Fitting an antibody to Group-specific protein

The surface this antibody Fv covers on Group-specific protein includes a phenylalanine-bearing loop, a helix lined with basic side chains, and a second loop that mixes charged residues with alanines. Every structure and binding verdict here comes from prediction, and none from measurement.

Target sequence: MNFYIASGFQNKHLVRSVANELKHAGWHHTYDWTKNERAANEEQLREIGQAEQNAVKEADVFLLILDGGNGSHTEFGMAIALEKTIYVYHAGNPLQTTFYHLPEINIFEGDVAEFASYVINHVK

Starting antibody: VH: QVQLVQSGAEVKKPGESVKVSCKASGYLLAGHVTHWVRQAPGQGLEWMGWINLLEDEIQYNEKFKGRVTITADKSTSTAYMELSSLRSEDTAVYYCARLSDDSAYWGQGTTVTVSS VL: DIQMTQSPSSLSASVGDRVTITCKASQNVYDYLAWYQQKPGKAPKLLISSASSLQSGVPSRFSGSGSGTDFTLTISSLQPEDFATYFCQQNWDFPLTFGQGTKVEIK

Modelled complex:
């Protein structure tokens, strides 16, 4: 399984923990944005954006760890449009956007430490 | 060449506020996370928070509990840290920094002295 | 918060000595650990990233080792310019936290 994880920068350790569990299960991380070199100019921003877009396109499974920012919500929208298998971790306030309530979105509200196991056990 | 240049030293009284500026050059401020870190005399380094303009995200160290405000102005390539309700224990050198897993660029530091 | 504990807090050594500084994290930080050098009145300078990766321009007498919770900075042959304070820092989780520092003095 190819996977991509979207989240806010404040959650980088959660992204790394979930990714490590999925890789241990033999899954392939399409792009690890937590290790990005920062852009020095607009050309490098374009290159990072292209890499992130391609990584979502290549993923079999899209994971979203809330809370996220503008970039993670943009990627979530791409994943919906591309009909990806989507898992969302949510532990906070009620979900605000209509897209989280689509029947194909798999929402997990348990302990974040169990999120990777949940995804592995529910994906085919 | 990556460079961070901070505003000059400040002397404040308890209860006042201080706003430190950090002008970035040699890179896009908006393309990086900017951290603020302080160091009291003879003490270790203490992380205060970061701002990420690309994602419109900010995180503060809970220790400062609503006293710190981090902002930035893309048009001037300048980040700011404001610390309010100053106490004598806030006397420190304040740094802005661009930190990643594999690189670090630090401003020269801004000495803030809080005394009555 | 992840507590970083350094030892020793200070040491005195002669030029040419091998110097070893240790850093313990209160929980697993994998290899997300950096070593900094700081001279009086100066900002910290990054020496080692990712536990063992030497920064460009840093002399090869500096090395880092360890993973998980136990990390070591080694100076294989101490030079006069190595008089400074050394800090470890974890970059695994926020808040970013630093060791309290090790002051290295030349005898």
């Amino acid at each position: 399984m190819n996977f991509y994880i979207a989240s806010g920068f404040q959650n980088k350790h959660l992204v790394r923990s979930v990714a490590n569990e999925l890789k241990h299960a033999g899954w392939h991380h399409t792009y690890d944005w937590t290790k990005n070199e920062r852009a020095a100019n607009e050309e490098q921003l374009r290159e990072i954006g292209q890499a992130e877009q391609n990584a979502v396109k290549e993923a079999d499974v899209f994971l979203l760890i809330l809370d996220g920012g503008n970039g993670s919500h943009t990627e979530f929208g791409m994943a919906i449009a591309l009909e990806k298998t989507i898992y969302v971790y949510h532990a906070g306030n009620p979900l605000q956007t209509t897209f989280y309530h689509l029947p194909e979105i798999n929402i997990f509200e348990g302990d974040v430490a169990e999120f990777a196991s949940y995804v592995i056990n529910h994906v085919k | 060449q990556v460079q961070l240049v901070q505003s000059g030293a400040e002397v404040k009284k308890p209860g006042e506020s201080v706003k430190v500026s950090c002008k970035a050059s040699g890179y896009l401020l908006a393309g990086h996370v900017t951290h603020w870190v302080r160091q009291a005399p003879g003490q270790g380094l203490e992380w205060m928070g970061w701002i990420n303009l690309l994602e419109d995200e900010i995180q503060y160290n809970e220790k400062f509990k609503g006293r710190v405000t981090i902002t930035a102005d893309k048009s001037t390539s300048t980040a700011y840290m404001e610390l309010s309700s100053l106490r004598s224990e806030d006397t420190a050198v304040y740094y802005c920094a661009r930190l990643s897993d594999d690189s670090a660029y630090w401003g020269q530091g801004t000495t803030v002295t809080v005394s009555s | 918060d992840i507590q970083m504990t350094q030892s020793p807090s200070s040491l005195s050594a002669s030029v040419g000595d091998r110097v070893t500084i240790t850093c313990k994290a209160s929980q697993n930080v994998y290899d997300y650990l950096a070593w900094y050098q700081q001279k009086p009145g100066k900002a910290p300078k990054l020496l080692i990233s990712s536990a063992s990766s030497l920064q460009s321009g840093v002399p090869s007498r500096f090395s880092g080792s360890g993973s998980g919770t136990d990390f070591t900075l080694t100076i294989s042959s101490l030079q006069p310019e190595d008089f400074a304070t050394y800090f470890c820092q974890q970059n695994w989780d926020f808040p970013l936290t630093f060791g309290q520092g090790t002051k290295v003095e030349i005898k």

HC and LC mark the antibody's heavy and light chains, each numbered sequentially. Every mutant is built on the best design so far, called the baseline.

HC G31 grazes target R38, A39 and L45, while HC E55 hydrogen-bonds to the backbone of target G71. Do HC G31A and HC E55K together weaken or strengthen the predicted grip? They weaken it, and the baseline stays. No reliable pose emerges, so the added methyl, the reversed charge or both could be responsible.

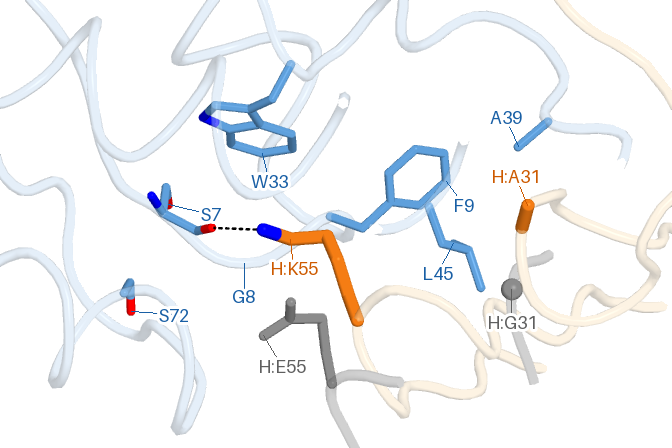
HC E55K and HC G31A are shown near target F9, A39, L45 and S72, with old side chains gray, new ones orange and target residues blue. Only one of the repeated predictions is pictured each time, with dashes for its possible hydrogen bonds; the discussion ignores those that don't recur across predictions.

HC V33 rests against target F9, and LC D93 touches and hydrogen-bonds to target H13. Does the mutant with HC V33L and LC D93S hold on more tightly? Seemingly yes, by prediction, and it becomes the baseline. Leucine still meets F9, and serine touches H13 without the hydrogen bond. The longer leucine may fit the ring better, though either replacement could explain the gain.

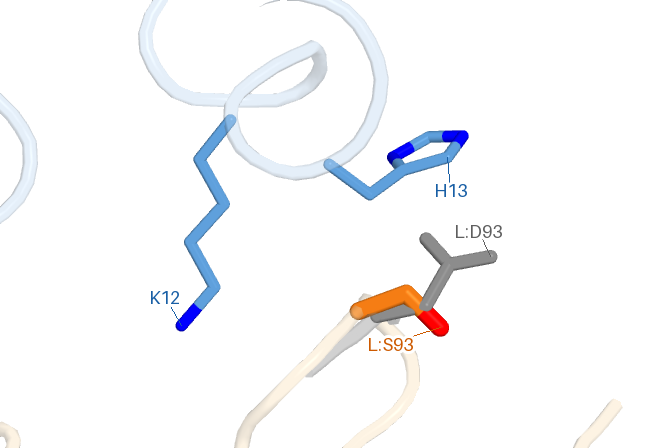
LC D93S is shown with target K12 and H13.

HC L99 has no lasting target contact, and LC Y32 lies against target R16. If the baseline acquires HC L99I and LC Y32M, which way does predicted binding move? Probably nowhere, so neither is kept. Isoleucine brushes target E37, methionine brushes R16, and HC S100 gains contact with E37. Small gains and losses may cancel.

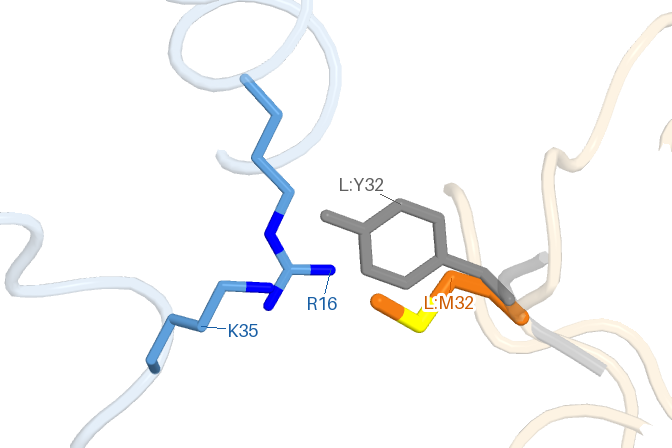
LC Y32M is shown with target R16 and K35.

HC L28 shares a backbone hydrogen bond with target A40 and nestles against A40, N41, E42 and L45. LC F94 covers target F9, Q10 and K12. True or false: HC L28Y with LC F94M binds less tightly than the baseline? True, predicted binding falls sharply, and both are dropped. There is no trustworthy pose, but tyrosine may crowd its site, and methionine may poorly replace a flat ring.

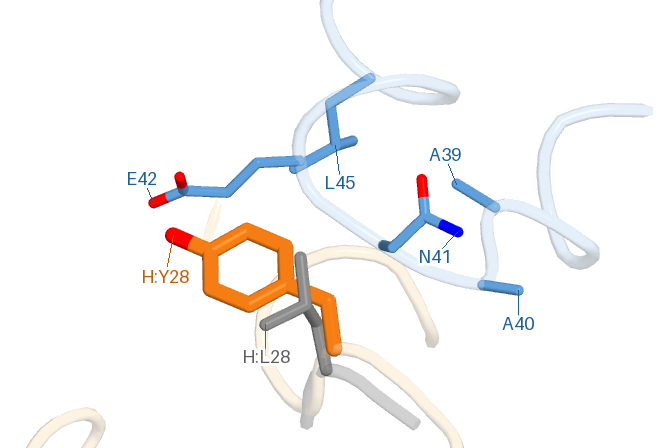
HC L28Y is shown with target A40, N41, E42 and L45.

HC L33 touches target F9, and LC Y32 touches target R16. Do HC L33Y and LC Y32R weaken or strengthen the modelled grip? They weaken it greatly, leaving the baseline unchanged. The mutant finds no convincing pose. Tyrosine may be too bulky beside F9, and the new arginine may repel R16.

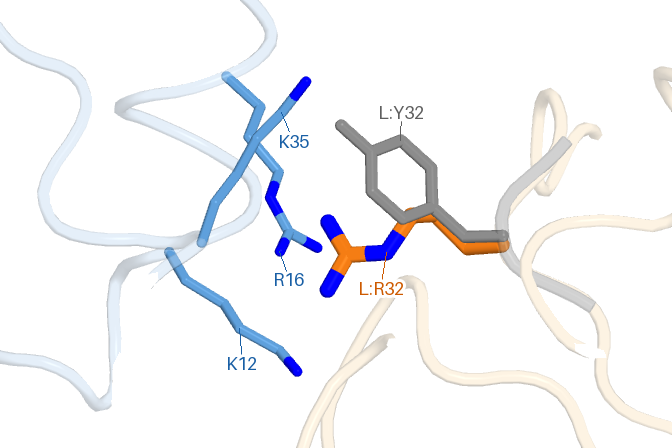
LC Y32R is laid onto the earlier design's pose beside target K12, R16 and K35.

HC H32 contacts target R38 and A39 and hydrogen-bonds to the A39 backbone, while HC N52 has no steady partner. Does the mutant with HC H32Q and HC N52Y hold on more tightly? Yes, far more tightly in the prediction, and both are carried forward. Glutamine bonds to the backbones of R38 and A39, while tyrosine leans on target F9 and hydrogen-bonds to R38. HC S100 also gains a hydrogen bond to target E37. Bridging the two target loops plausibly helps, although neither replacement is tested alone.

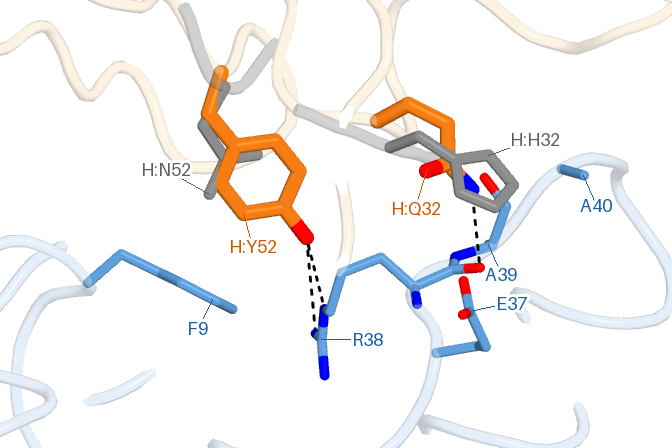
HC H32Q and HC N52Y are shown with target F9, R38 and A39.

HC Q32 now holds the backbone of target R38 and A39, HC L54 touches target L45, and LC W92 lies across target H13 and R16. With HC Q32D, HC L54M and LC W92E, where does predicted binding go? Most likely steeply downward, so the baseline stands. Aspartate keeps R38 but loses A39, methionine retains L45, and glutamate only skims the basic helix. The lost tryptophan surface or reduced backbone bonding may outweigh any charge attraction.

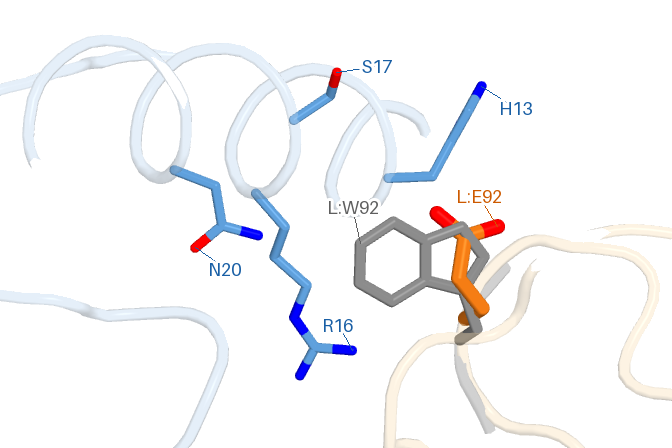
LC W92E is shown with target H13, R16, S17 and N20.

HC L28 contacts target A40, N41 and L45, and HC G31 shares a backbone hydrogen bond with target A39. Is it true that HC L28I with HC G31A binds less tightly? True, according to the prediction, and the pair is set aside. Isoleucine trades L45 for target E42, while alanine touches L45 and loses the A39 bond. Both mutants carrying HC G31A have fared worse, suggesting that this loop needs glycine's small size or flexibility.

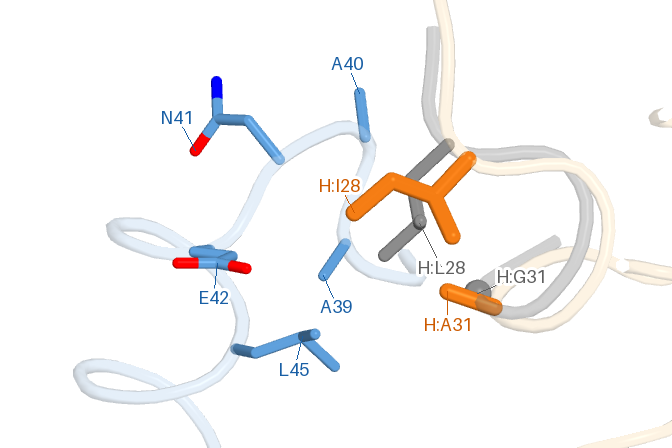
HC L28I and HC G31A are shown with target A39, A40, E42 and L45.

HC L28 still sits against target A40, N41 and L45, HC R98 grazes A40, and the LC N91 backbone bonds to target K12 and R16. Do HC L28I, HC R98N and LC N91G weaken or strengthen the computed grip? They strengthen it, and all three enter the baseline. Isoleucine bonds backbone to backbone with target A39, asparagine hydrogen-bonds to target R38, and glycine keeps only the K12 bond. HC G31 and HC Q32 now bond to target N36. Removing a positive charge may let R38 settle against the antibody, but the credit cannot be divided.

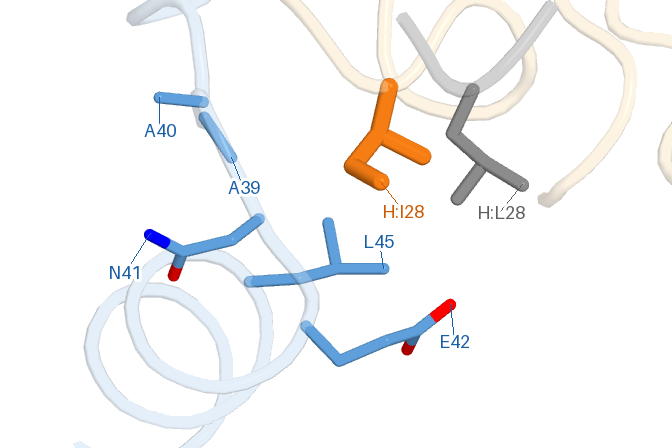
HC L28I is shown with target A39, A40 and N41.

HC L54 rests on target L45, and the LC G91 backbone bonds to target K12. Does the mutant with HC L54K and LC G91R hold on more tightly? Seemingly not; its predicted grip loosens, and the baseline remains. Lysine forms a salt bridge with target E52 and arginine keeps the K12 bond, but HC K74 loses its bridge to target E42. The new ion pair may not repay that loss, the missing leucine contact or the added positive charge near the basic helix.

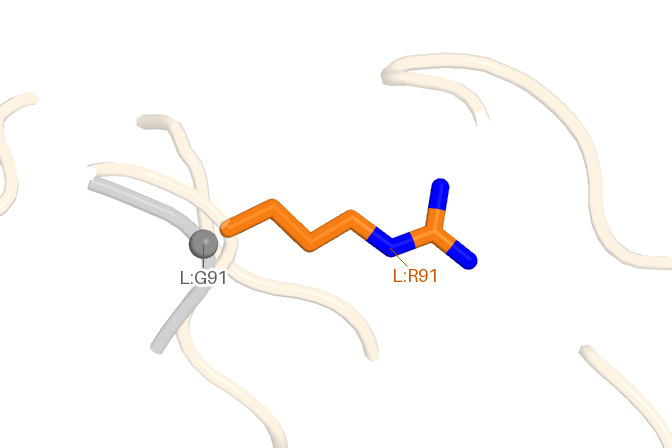
LC G91R is shown with no target residue close enough to draw.

HC Y27 lies against target R38, while HC I28 touches target A39 and N41 and bonds to the A39 backbone. Suppose the baseline takes HC Y27L and HC I28L: which way does modelled binding move? Far downward, most likely, and neither is retained. HC L27 scarcely reaches R38, HC L28 meets target A40, N41 and L45 without the backbone bond, and HC G31 and HC Q32 let go of target N36. Since HC L28 served earlier baselines, the cause may be the missing ring or a poorer fit in the rearranged loop.

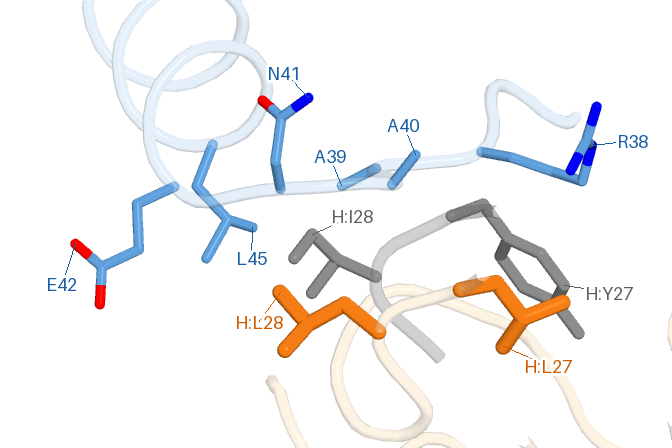
HC I28L and HC Y27L are shown with target R38, A39, A40 and N41.

HC I28 contacts target A39 and N41, HC Q32 bonds to the backbones of target N36 and E37, and HC L33 touches target F9 while its backbone bonds to N36. True or false: combining HC I28L, HC Q32H and HC L33P loosens binding? True in the prediction, so the baseline holds. Leucine keeps the A39 backbone bond, histidine touches target R38 and proline meets F9, but these bonds to N36 and E37 vanish. Proline lacks a backbone NH and histidine is less flexible than glutamine, which may explain the loss.

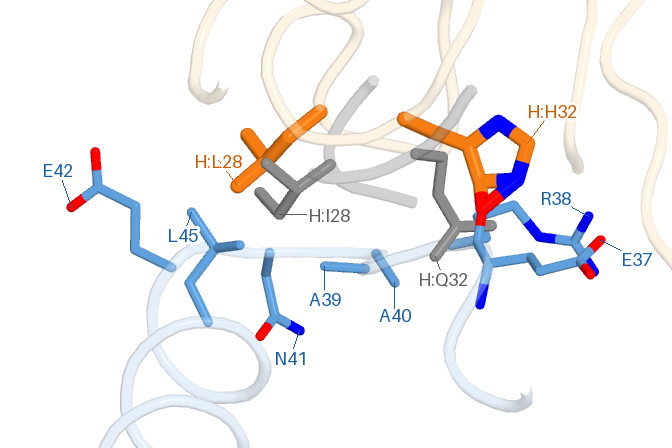
HC I28L and HC Q32H are shown with target E37, R38, A39 and N41.

HC L33 engages target F9 and N36, and HC N98 hydrogen-bonds to target R38. Do HC L33D and HC N98R weaken or strengthen the expected grip? They weaken it severely and are discarded. Aspartate forms a salt bridge with R38 and arginine with target E37, yet the pose shifts, parting HC Y27 from R38 and HC I28 from target A39. The ion pairs apparently cannot replace the lost packing.

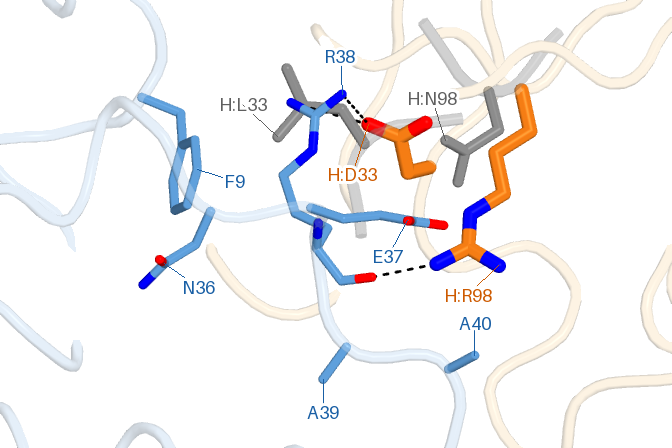
HC N98R and HC L33D are shown with target F9, N36, E37 and R38.

HC E57 touches target G8 and bonds to the F9 backbone, LC Y32 meets target R16, and LC F94 covers target Q10 and K12. Does the mutant with HC E57P, LC Y32T and LC F94R hold on more tightly? Seemingly not; its predicted grip is far looser, and none is kept. With no dependable pose, the cause is uncertain. Proline may distort its loop, aromatic surface is lost, and arginine may repel K12.

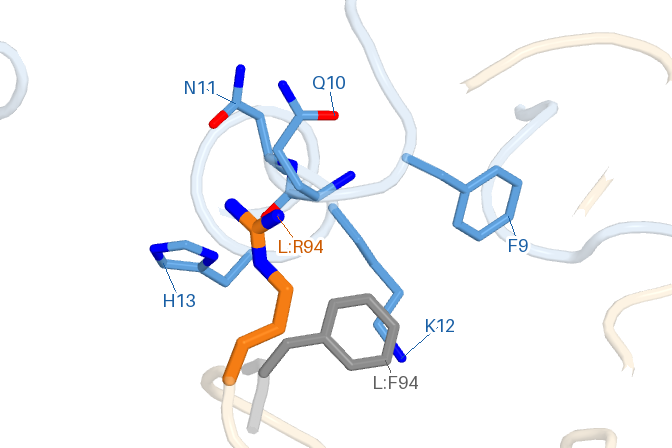
LC F94R is laid onto the earlier design's pose beside target F9, Q10 and K12.

The best design carries HC L28I, H32Q, V33L, N52Y and R98N with LC N91G and D93S. It is predicted to bind far better than the start, with a confidently modelled interface.

Final antibody: VH: QVQLVQSGAEVKKPGESVKVSCKASGYILAGQLTHWVRQAPGQGLEWMGWIYLLEDEIQYNEKFKGRVTITADKSTSTAYMELSSLRSEDTAVYYCANLSDDSAYWGQGTTVTVSS VL: DIQMTQSPSSLSASVGDRVTITCKASQNVYDYLAWYQQKPGKAPKLLISSASSLQSGVPSRFSGSGSGTDFTLTISSLQPEDFATYFCQQGWSFPLTFGQGTKVEIK

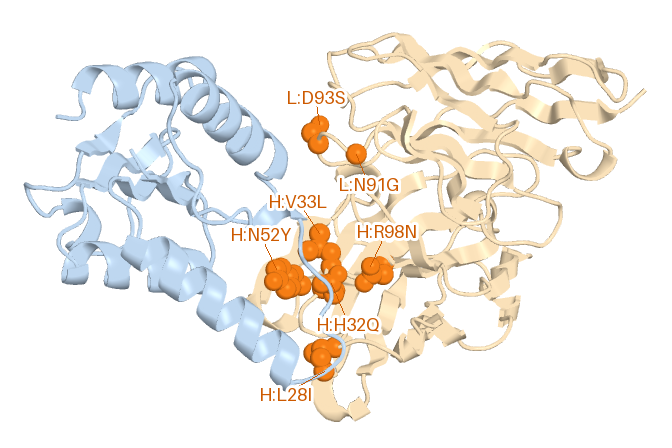
The whole final complex shows the target in pale blue, the antibody in pale orange and side chains that differ from the start as orange spheres.

What does this target want from a binder? Around target F9 and Q10, the predictions favor hydrophobic and aromatic side chains: HC L33, HC W50, HC Y52 and LC F94. Along target N36 to N41, they favor backbone hydrogen bonding from HC I28, a small HC G31 and a neutral amide at HC Q32, with target R38 met by the ring of HC Y27 and the polar HC N98. On the basic helix, they favor the rings of LC W92 and LC Y32 against target R16, alongside a salt bridge from HC D101, although methionine seems tolerated at LC position 32.

Because the replacements come in groups, each preference is an inference. Still, the predictions argue against adding positive charge near target K12 and R16, enlarging HC G31, or giving up close packing and backbone bonds for a new salt bridge.